The binder covers a face of a YgiT-type zinc finger domain-containing protein from Pseudomonadota, where strands and loops present a mix of hydrophobic and charged side chains. It is a 91-residue minibinder that meets this surface mainly with its first helix and fourth strand.

Target sequence: MYSGTAQVHHPLRARQSTVSEQCSFCGHAHLVVTTTRYIHQQGDDILIVDDVPCLHRGYCGEEYYDITTLKKIEADHAALSAGRKRPARTVQVAVEPFAAL

Starting binder: SSLIELLRRLEEILESNNAQVVEIEAPDTEEGIEEAMEQAMEIVAELGNSLELIIEISSADFYKRKSIVLVVDKEGNVAVLFRKRRRRRRG

All structures and binding effects here come from computation, and none has been measured in a laboratory. Each trial makes swaps in the binder and is compared with the parent sequence, the best design up to that point.

Should glutamate 12 to lysine, isoleucine 43 to valine and arginine 83 to lysine go into affinity maturation? They are optional, as predicted binding seems unaffected. Positions 12 and 43, both helical, make no lasting target contact. On the fourth strand, Lys83 keeps arginine's positive charge, its salt bridge to target Glu62 and its contact with target Tyr64. The binder shifts and its Glu15 loses a salt bridge to target Arg57, at no evident net cost.

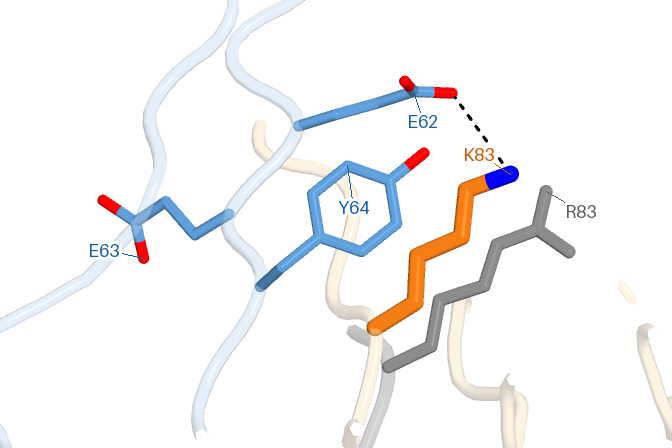
Arginine 83 to lysine near target Glu62, Glu63 and Tyr64, with the old side chain gray, the new one orange and target residues blue. In every panel, a dashed line is a polar contact in that particular model; some don't hold up in repeat predictions, and the text doesn't count them.

Does phenylalanine 82 to proline give better predicted affinity than the parent sequence has? No, far poorer. Phe82, on the fourth strand, makes a backbone hydrogen bond with target Tyr65 and rests against target Leu70. Proline still touches Tyr65 but loses both interactions, and the binder moves. Lacking an amide hydrogen, proline probably disrupts the pairing between binder and target strands.

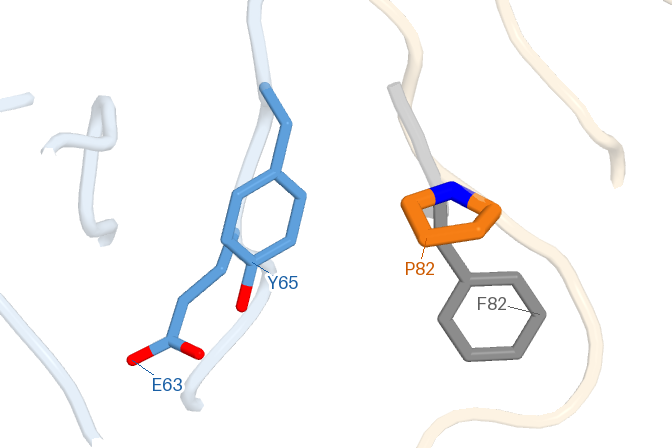
Phenylalanine 82 to proline near target Glu63 and Tyr65, with the old binder overlaid on the new pose.

Is the glutamine 39 to arginine variant predicted to bind more strongly? No, it appears comparable. Gln39, in the second helix, touches target Tyr2, whereas arginine finds no steady partner. That contact seems dispensable.

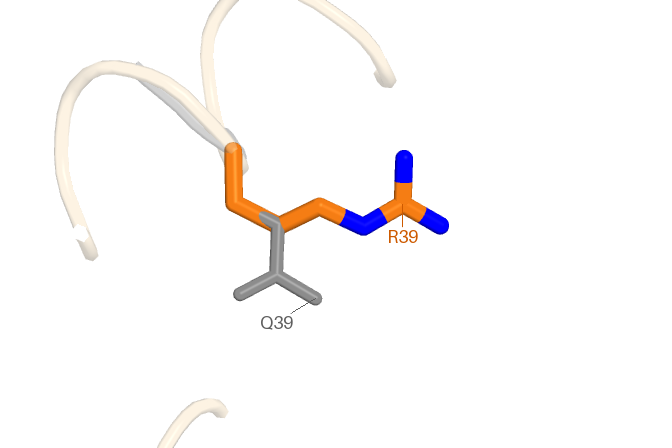
Glutamine 39 to arginine, with the old binder overlaid on the new pose and no target residue near enough to draw.

Assume isoleucine 4 to glutamate, glutamate 15 to leucine and glutamine 39 to arginine are introduced. Is binding predicted to drop? Yes, it is. In the first helix, Glu4 keeps target Val33 but loses Pro53, while Leu15 gives up target His30, Leu31 and the Arg57 salt bridge. Arg39 again loses target Tyr2, which was harmless alone, so suspicion falls on the first-helix swaps.

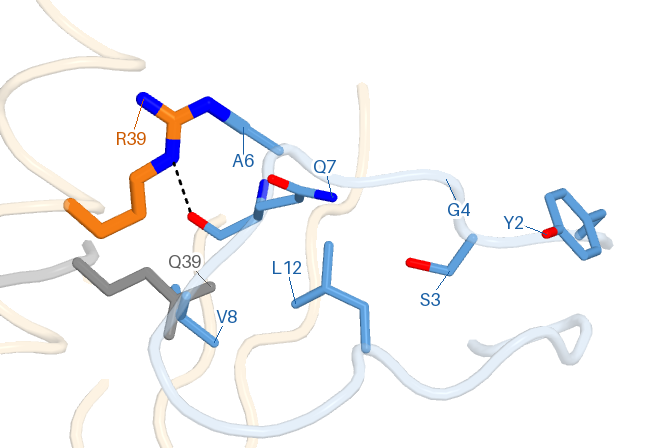
Glutamine 39 to arginine near target residues including Tyr2, Gln7 and Leu12.

Are leucine 3 to serine, asparagine 17 to phenylalanine and arginine 86 to histidine worth taking into affinity maturation? They are optional, with little change expected in binding. Leu3 lies against target Pro53 and Asp66, but the small serine only grazes Pro53 and Thr69. In the loops, Phe17 loses a faint contact with target Ser20, and His86 replaces a salt bridge to target Glu63 with a hydrogen bond, which may be an adequate substitute.

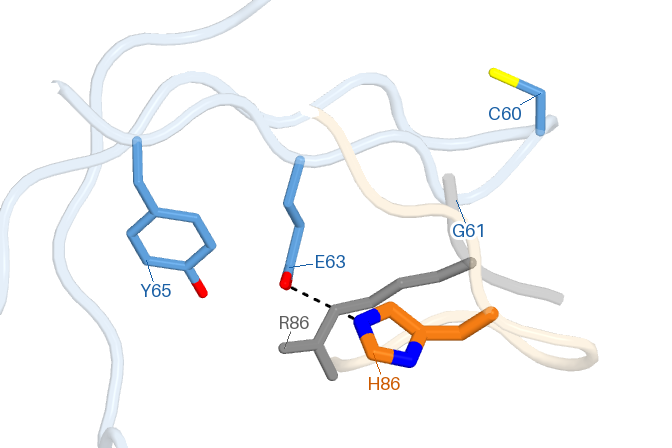
Arginine 86 to histidine near target Cys60, Gly61, Glu63 and Tyr65.

Do glutamate 15 to leucine, glutamate 42 to methionine and arginine 88 to proline improve modelled affinity? No, it is poorer. Leu15 retains target Leu31 but loses His30 and cannot pair with Arg57. Position 42 stays away from the target, and Pro88 loses a light touch on target Cys26. Both trials containing Leu15 fare worse, suggesting that this polar spot suits glutamate, although neither isolates the swap.

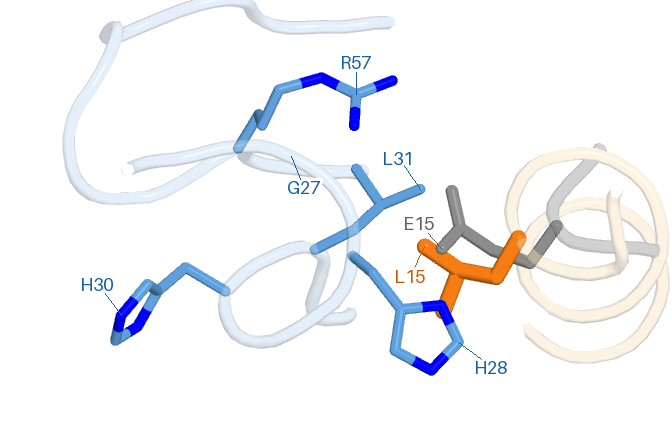
Glutamate 15 to leucine near target His30, Leu31 and Arg57.

Is a variant with leucine 7 to glutamate, glutamate 11 to glutamine and arginine 89 to lysine predicted to bind more strongly? No, it appears to bind more weakly. Leu7 nestles among target Val33, Pro53, Cys54 and Leu55, and glutamate keeps only Val33 and Leu55. Gln11 trades packing against target Leu31 and Leu55 for a hydrogen bond to the Leu31 backbone, while position 89 remains free. Placing a charge in this hydrophobic patch is the likeliest cost.

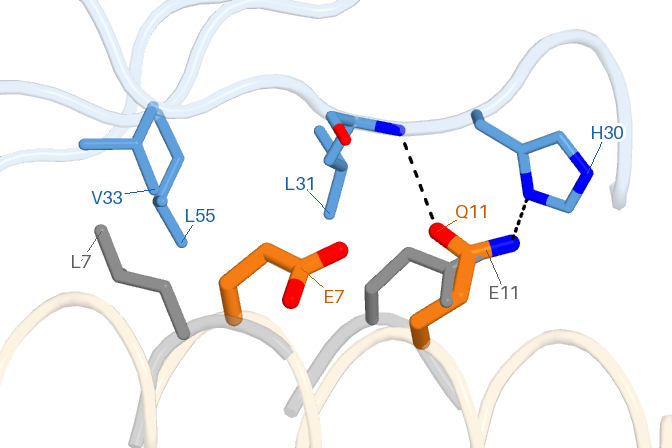
Leucine 7 to glutamate and glutamate 11 to glutamine near target His30, Leu31, Val33 and Leu55, with the old binder overlaid on the new pose.

Suppose phenylalanine 82 to leucine is introduced. Is binding predicted to drop? No, it is predicted to rise, and this becomes the parent sequence. Leucine preserves the backbone bond to target Tyr65 and the contact with Leu70, and binder Lys84 gains a hydrogen bond to target Tyr38. The smaller hydrophobic side chain may fit more comfortably, though the contacts alone do not show that.

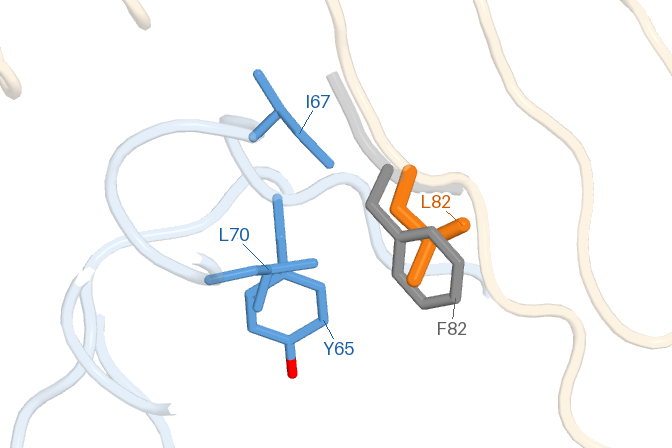
Phenylalanine 82 to leucine near target Tyr65, Ile67 and Leu70.

Should affinity maturation include leucine 6 to methionine, glutamate 11 to arginine and glutamate 25 to tryptophan? It can, but predicted binding seems unchanged. Met6 sits more fully against target Asp66. Arg11 touches target Leu31 and Leu55 just as glutamate does, so the sign of its charge may matter little. On the first strand, Trp25 exchanges a salt bridge and backbone bond with target Arg13 for a backbone bond with Gln7.

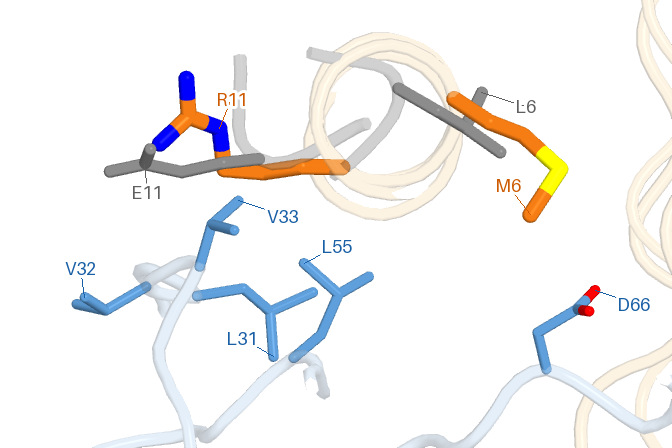
Glutamate 11 to arginine and leucine 6 to methionine near target Leu31, Val33, Leu55 and Asp66.

Does valine 80 to serine raise computed affinity above the parent sequence's? No, it is about equal. Both residues touch target Ile67 and bond to its backbone, so this strand position probably works mainly through the main chain.

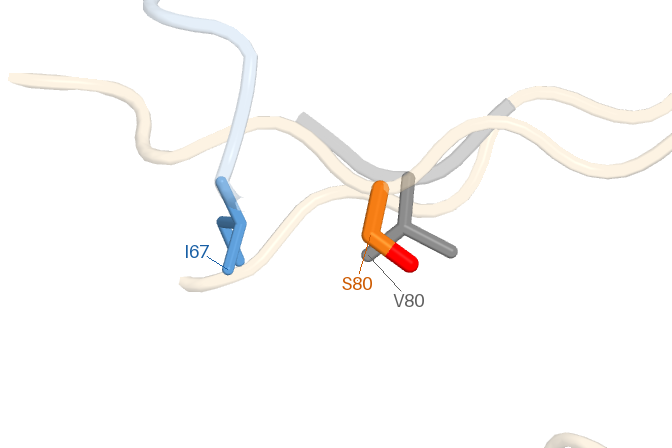
Valine 80 to serine beside target Ile67.

Is the lysine 84 to isoleucine variant expected to bind more strongly? No, it looks comparable. Isoleucine keeps the backbone bond with target Glu63, loses the hydrogen bond to Tyr38 and leans against Tyr65 instead. Either the new packing compensates or the Tyr38 bond contributes little.

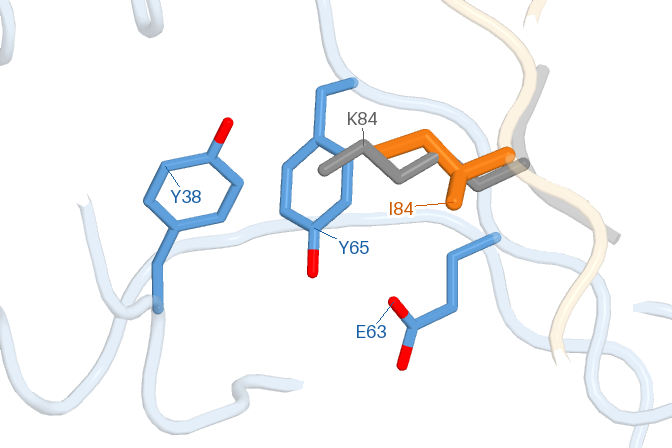
Lysine 84 to isoleucine near target Tyr38, Glu63 and Tyr65.

With leucine 14 to tryptophan, asparagine 17 to tyrosine and leucine 82 to tyrosine introduced, is binding predicted to drop? Yes, sharply. Trp14 adds target Leu55 to leucine's contacts with Leu31 and Tyr64, Tyr17 brushes target Val19 and Ser20, and Tyr82 keeps leucine's partners. Meanwhile, binder Glu15 and Lys84 lose their links to target Arg57 and Tyr38. The large rings may crowd the interface, but no single swap can be blamed.

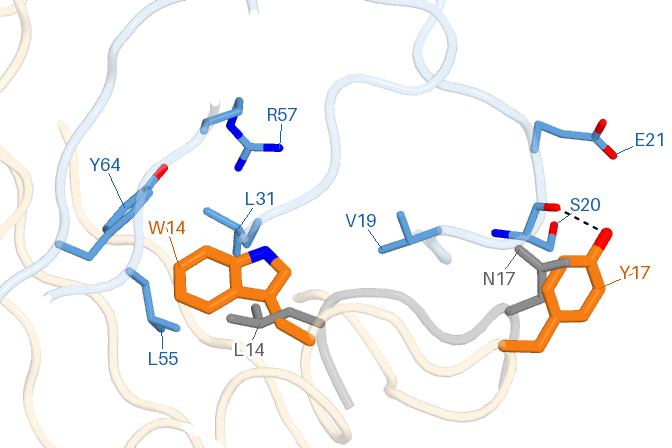
Leucine 14 to tryptophan and asparagine 17 to tyrosine near target Val19, Ser20, Leu31, Leu55 and Tyr64.

Do alanine 19 to arginine, glutamate 23 to glutamine and leucine 81 to phenylalanine belong in affinity maturation? No, they are predicted to undermine binding. Position 19 stays out of contact, and Phe81 meets target Tyr64, Tyr65 and Asp66 as leucine does. Gln23, on the first strand, loses the salt bridge and backbone bond with target Arg15. That loss or the added bulk at 81 could be responsible.

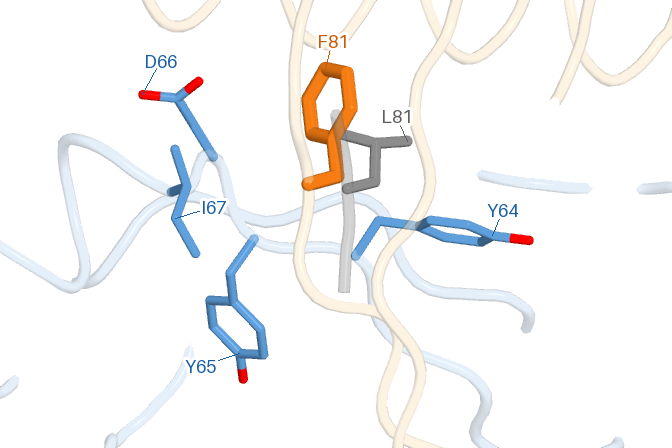
Leucine 81 to phenylalanine near target Tyr64, Tyr65, Asp66 and Ile67.

Does alanine 19 to phenylalanine give better predicted affinity? No, poorer. Unlike alanine, the ring reaches from its loop to target Val19, but the binder repositions and its Ile4 and Leu7 both lose target Pro53. The new contact seems to come at the expense of the first helix's fit.

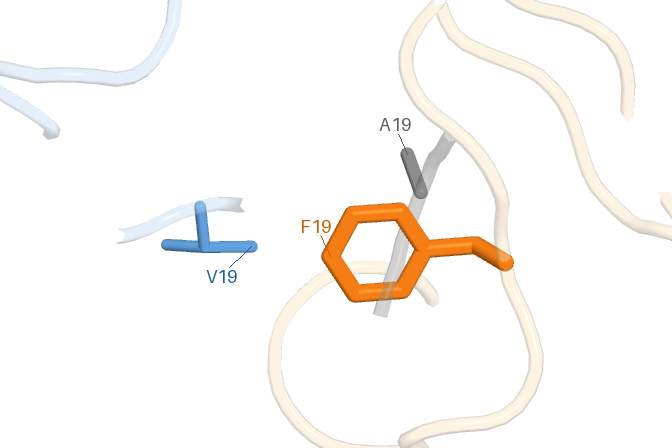
Alanine 19 to phenylalanine beside target Val19.

Is the leucine 3 to lysine variant predicted to bind more tightly? No, it appears similar. Lysine keeps target Pro53, turns the contact with Asp66 into a salt bridge and hydrogen-bonds to Thr68. Binder Ile4 and Glu15 slip off target Pro53 and His30, perhaps offsetting those gains.

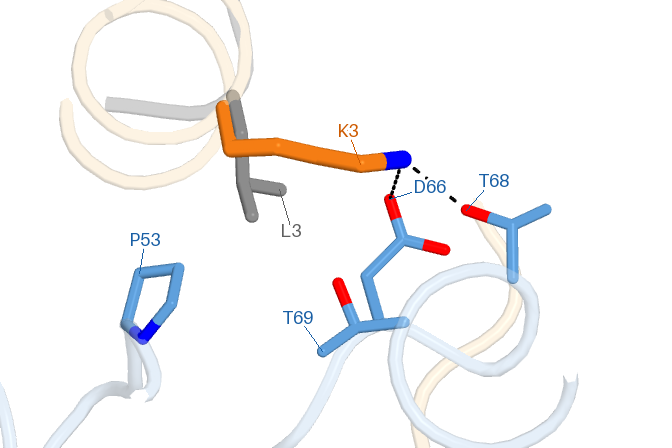
Leucine 3 to lysine near target Pro53, Asp66, Thr68 and Thr69.

Assume glutamate 11 to alanine, glutamate 42 to arginine and valine 80 to serine are made. Is binding predicted to fall? No, it is predicted to rise, and the parent sequence takes on all three. Ala11 keeps target Leu55 while releasing Leu31, Arg42 loses a faint contact with target His9, and Ser80 holds target Ile67 as valine does. Ser80 was neutral alone, which points toward the other swaps. A small, uncharged residue may suit the spot beside Leu55, but neither swap is tested separately.

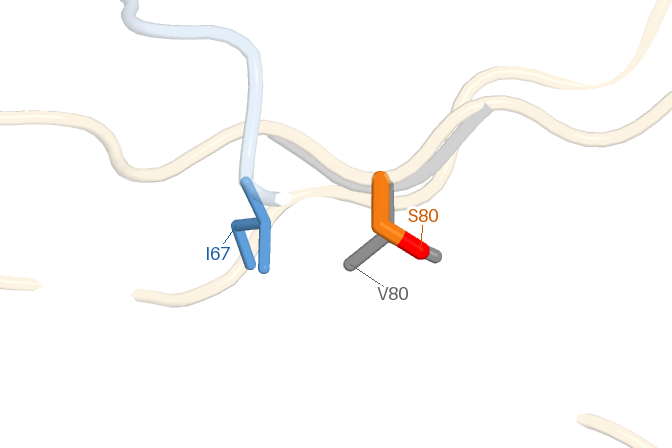
Valine 80 to serine next to target Ile67.

Should arginine 8 to isoleucine, asparagine 18 to glutamine and alanine 19 to phenylalanine go into affinity maturation? No, they seem to weaken modelled binding. Position 8 only skims target Val33 either way, and position 18 has no steady contact. Phe19 again reaches target Val19 as the binder shifts, and its earlier result makes it the leading suspect.

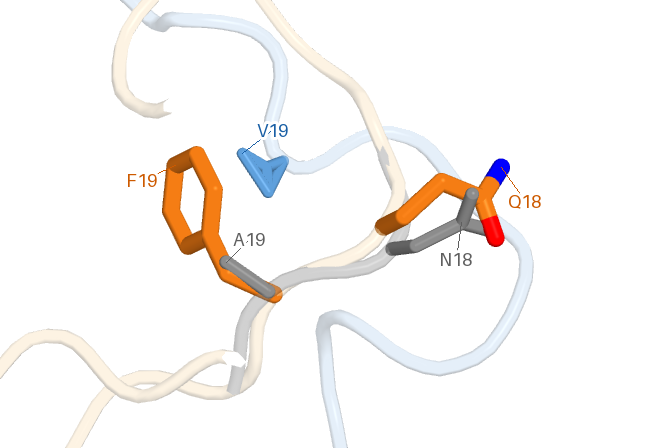
Alanine 19 to phenylalanine and asparagine 18 to glutamine near target Val19, with the old binder overlaid on the new pose.

Do isoleucine 4 to glutamate, leucine 6 to tyrosine and serine 50 to glycine give better predicted affinity than the parent sequence? No, about the same. Glu4 again keeps target Val33 and loses Pro53, while loop position 50 remains uninvolved. Tyr6 hydrogen-bonds to target Asp66 where leucine has no steady contact, possibly making up the difference.

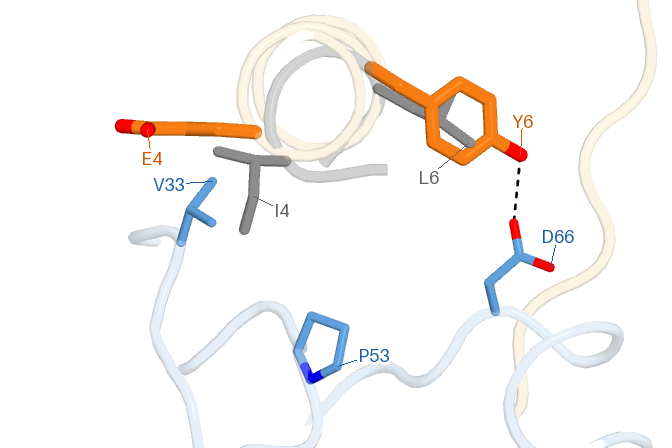
Isoleucine 4 to glutamate and leucine 6 to tyrosine near target Val33, Pro53 and Asp66.

Is the arginine 8 to leucine variant predicted to bind more strongly? No, it appears comparable. Leucine rests more firmly than arginine against target Val33, yet extra hydrophobic contact at this edge of the patch seems to add little.

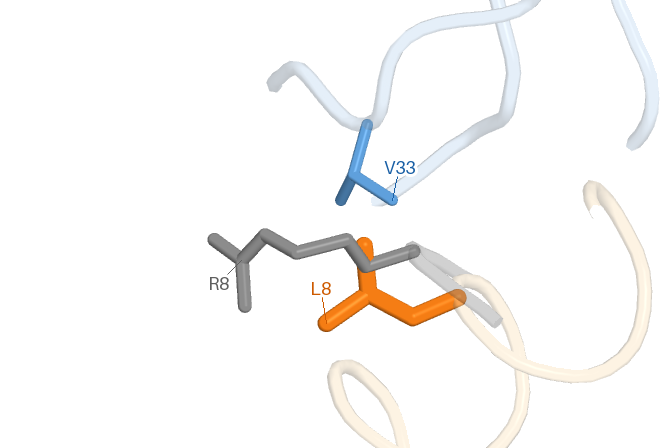
Arginine 8 to leucine beside target Val33.

The best design overall carries phenylalanine 82 to leucine, glutamate 11 to alanine, glutamate 42 to arginine and valine 80 to serine. It is predicted to bind far better than the starting design, with a confidently modelled interface.

Final binder: SSLIELLRRLAEILESNNAQVVEIEAPDTEEGIEEAMEQAMRIVAELGNSLELIIEISSADFYKRKSIVLVVDKEGNVASLLRKRRRRRRG

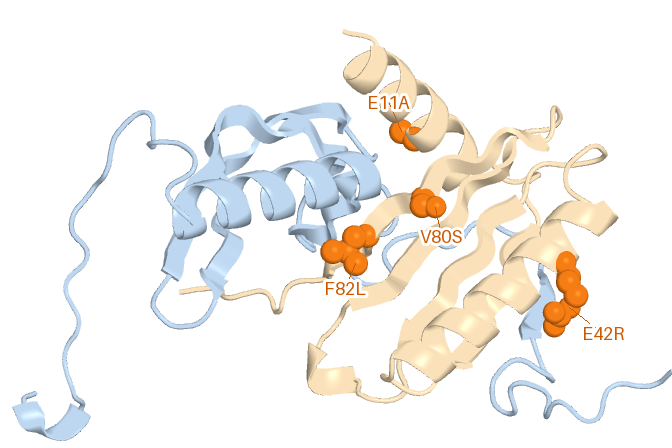
The final complex, with the target pale blue, the binder pale orange and side chains that differ from the start as orange spheres.

The predictions favor a binder whose residues 80, 82 and 84 pair through the backbone with target Ile67, Tyr65 and Glu63. Leucine is the best side chain tried at binder position 82, while 80 and 84 are more forgiving. Binder Leu81 lies across target Tyr64 to Asp66, and a positive charge at binder position 83 complements target Glu62.

Along the binder's first helix, they favor hydrophobic Leu7 and Leu14 against the patch formed by target Leu31, Val33, Pro53, Leu55 and Tyr64, probably with a small residue at 11. Binder Glu15 appears to suit target His30 and Arg57, although its salt bridge is not essential, and binder positions 3, 4, 6 and 8 tolerate change. The clearest things to avoid in the binder are proline at 82 and phenylalanine at 19. Combined swaps also caution against a charge at 7, leucine at 15 and larger rings at 14, 81 and 82.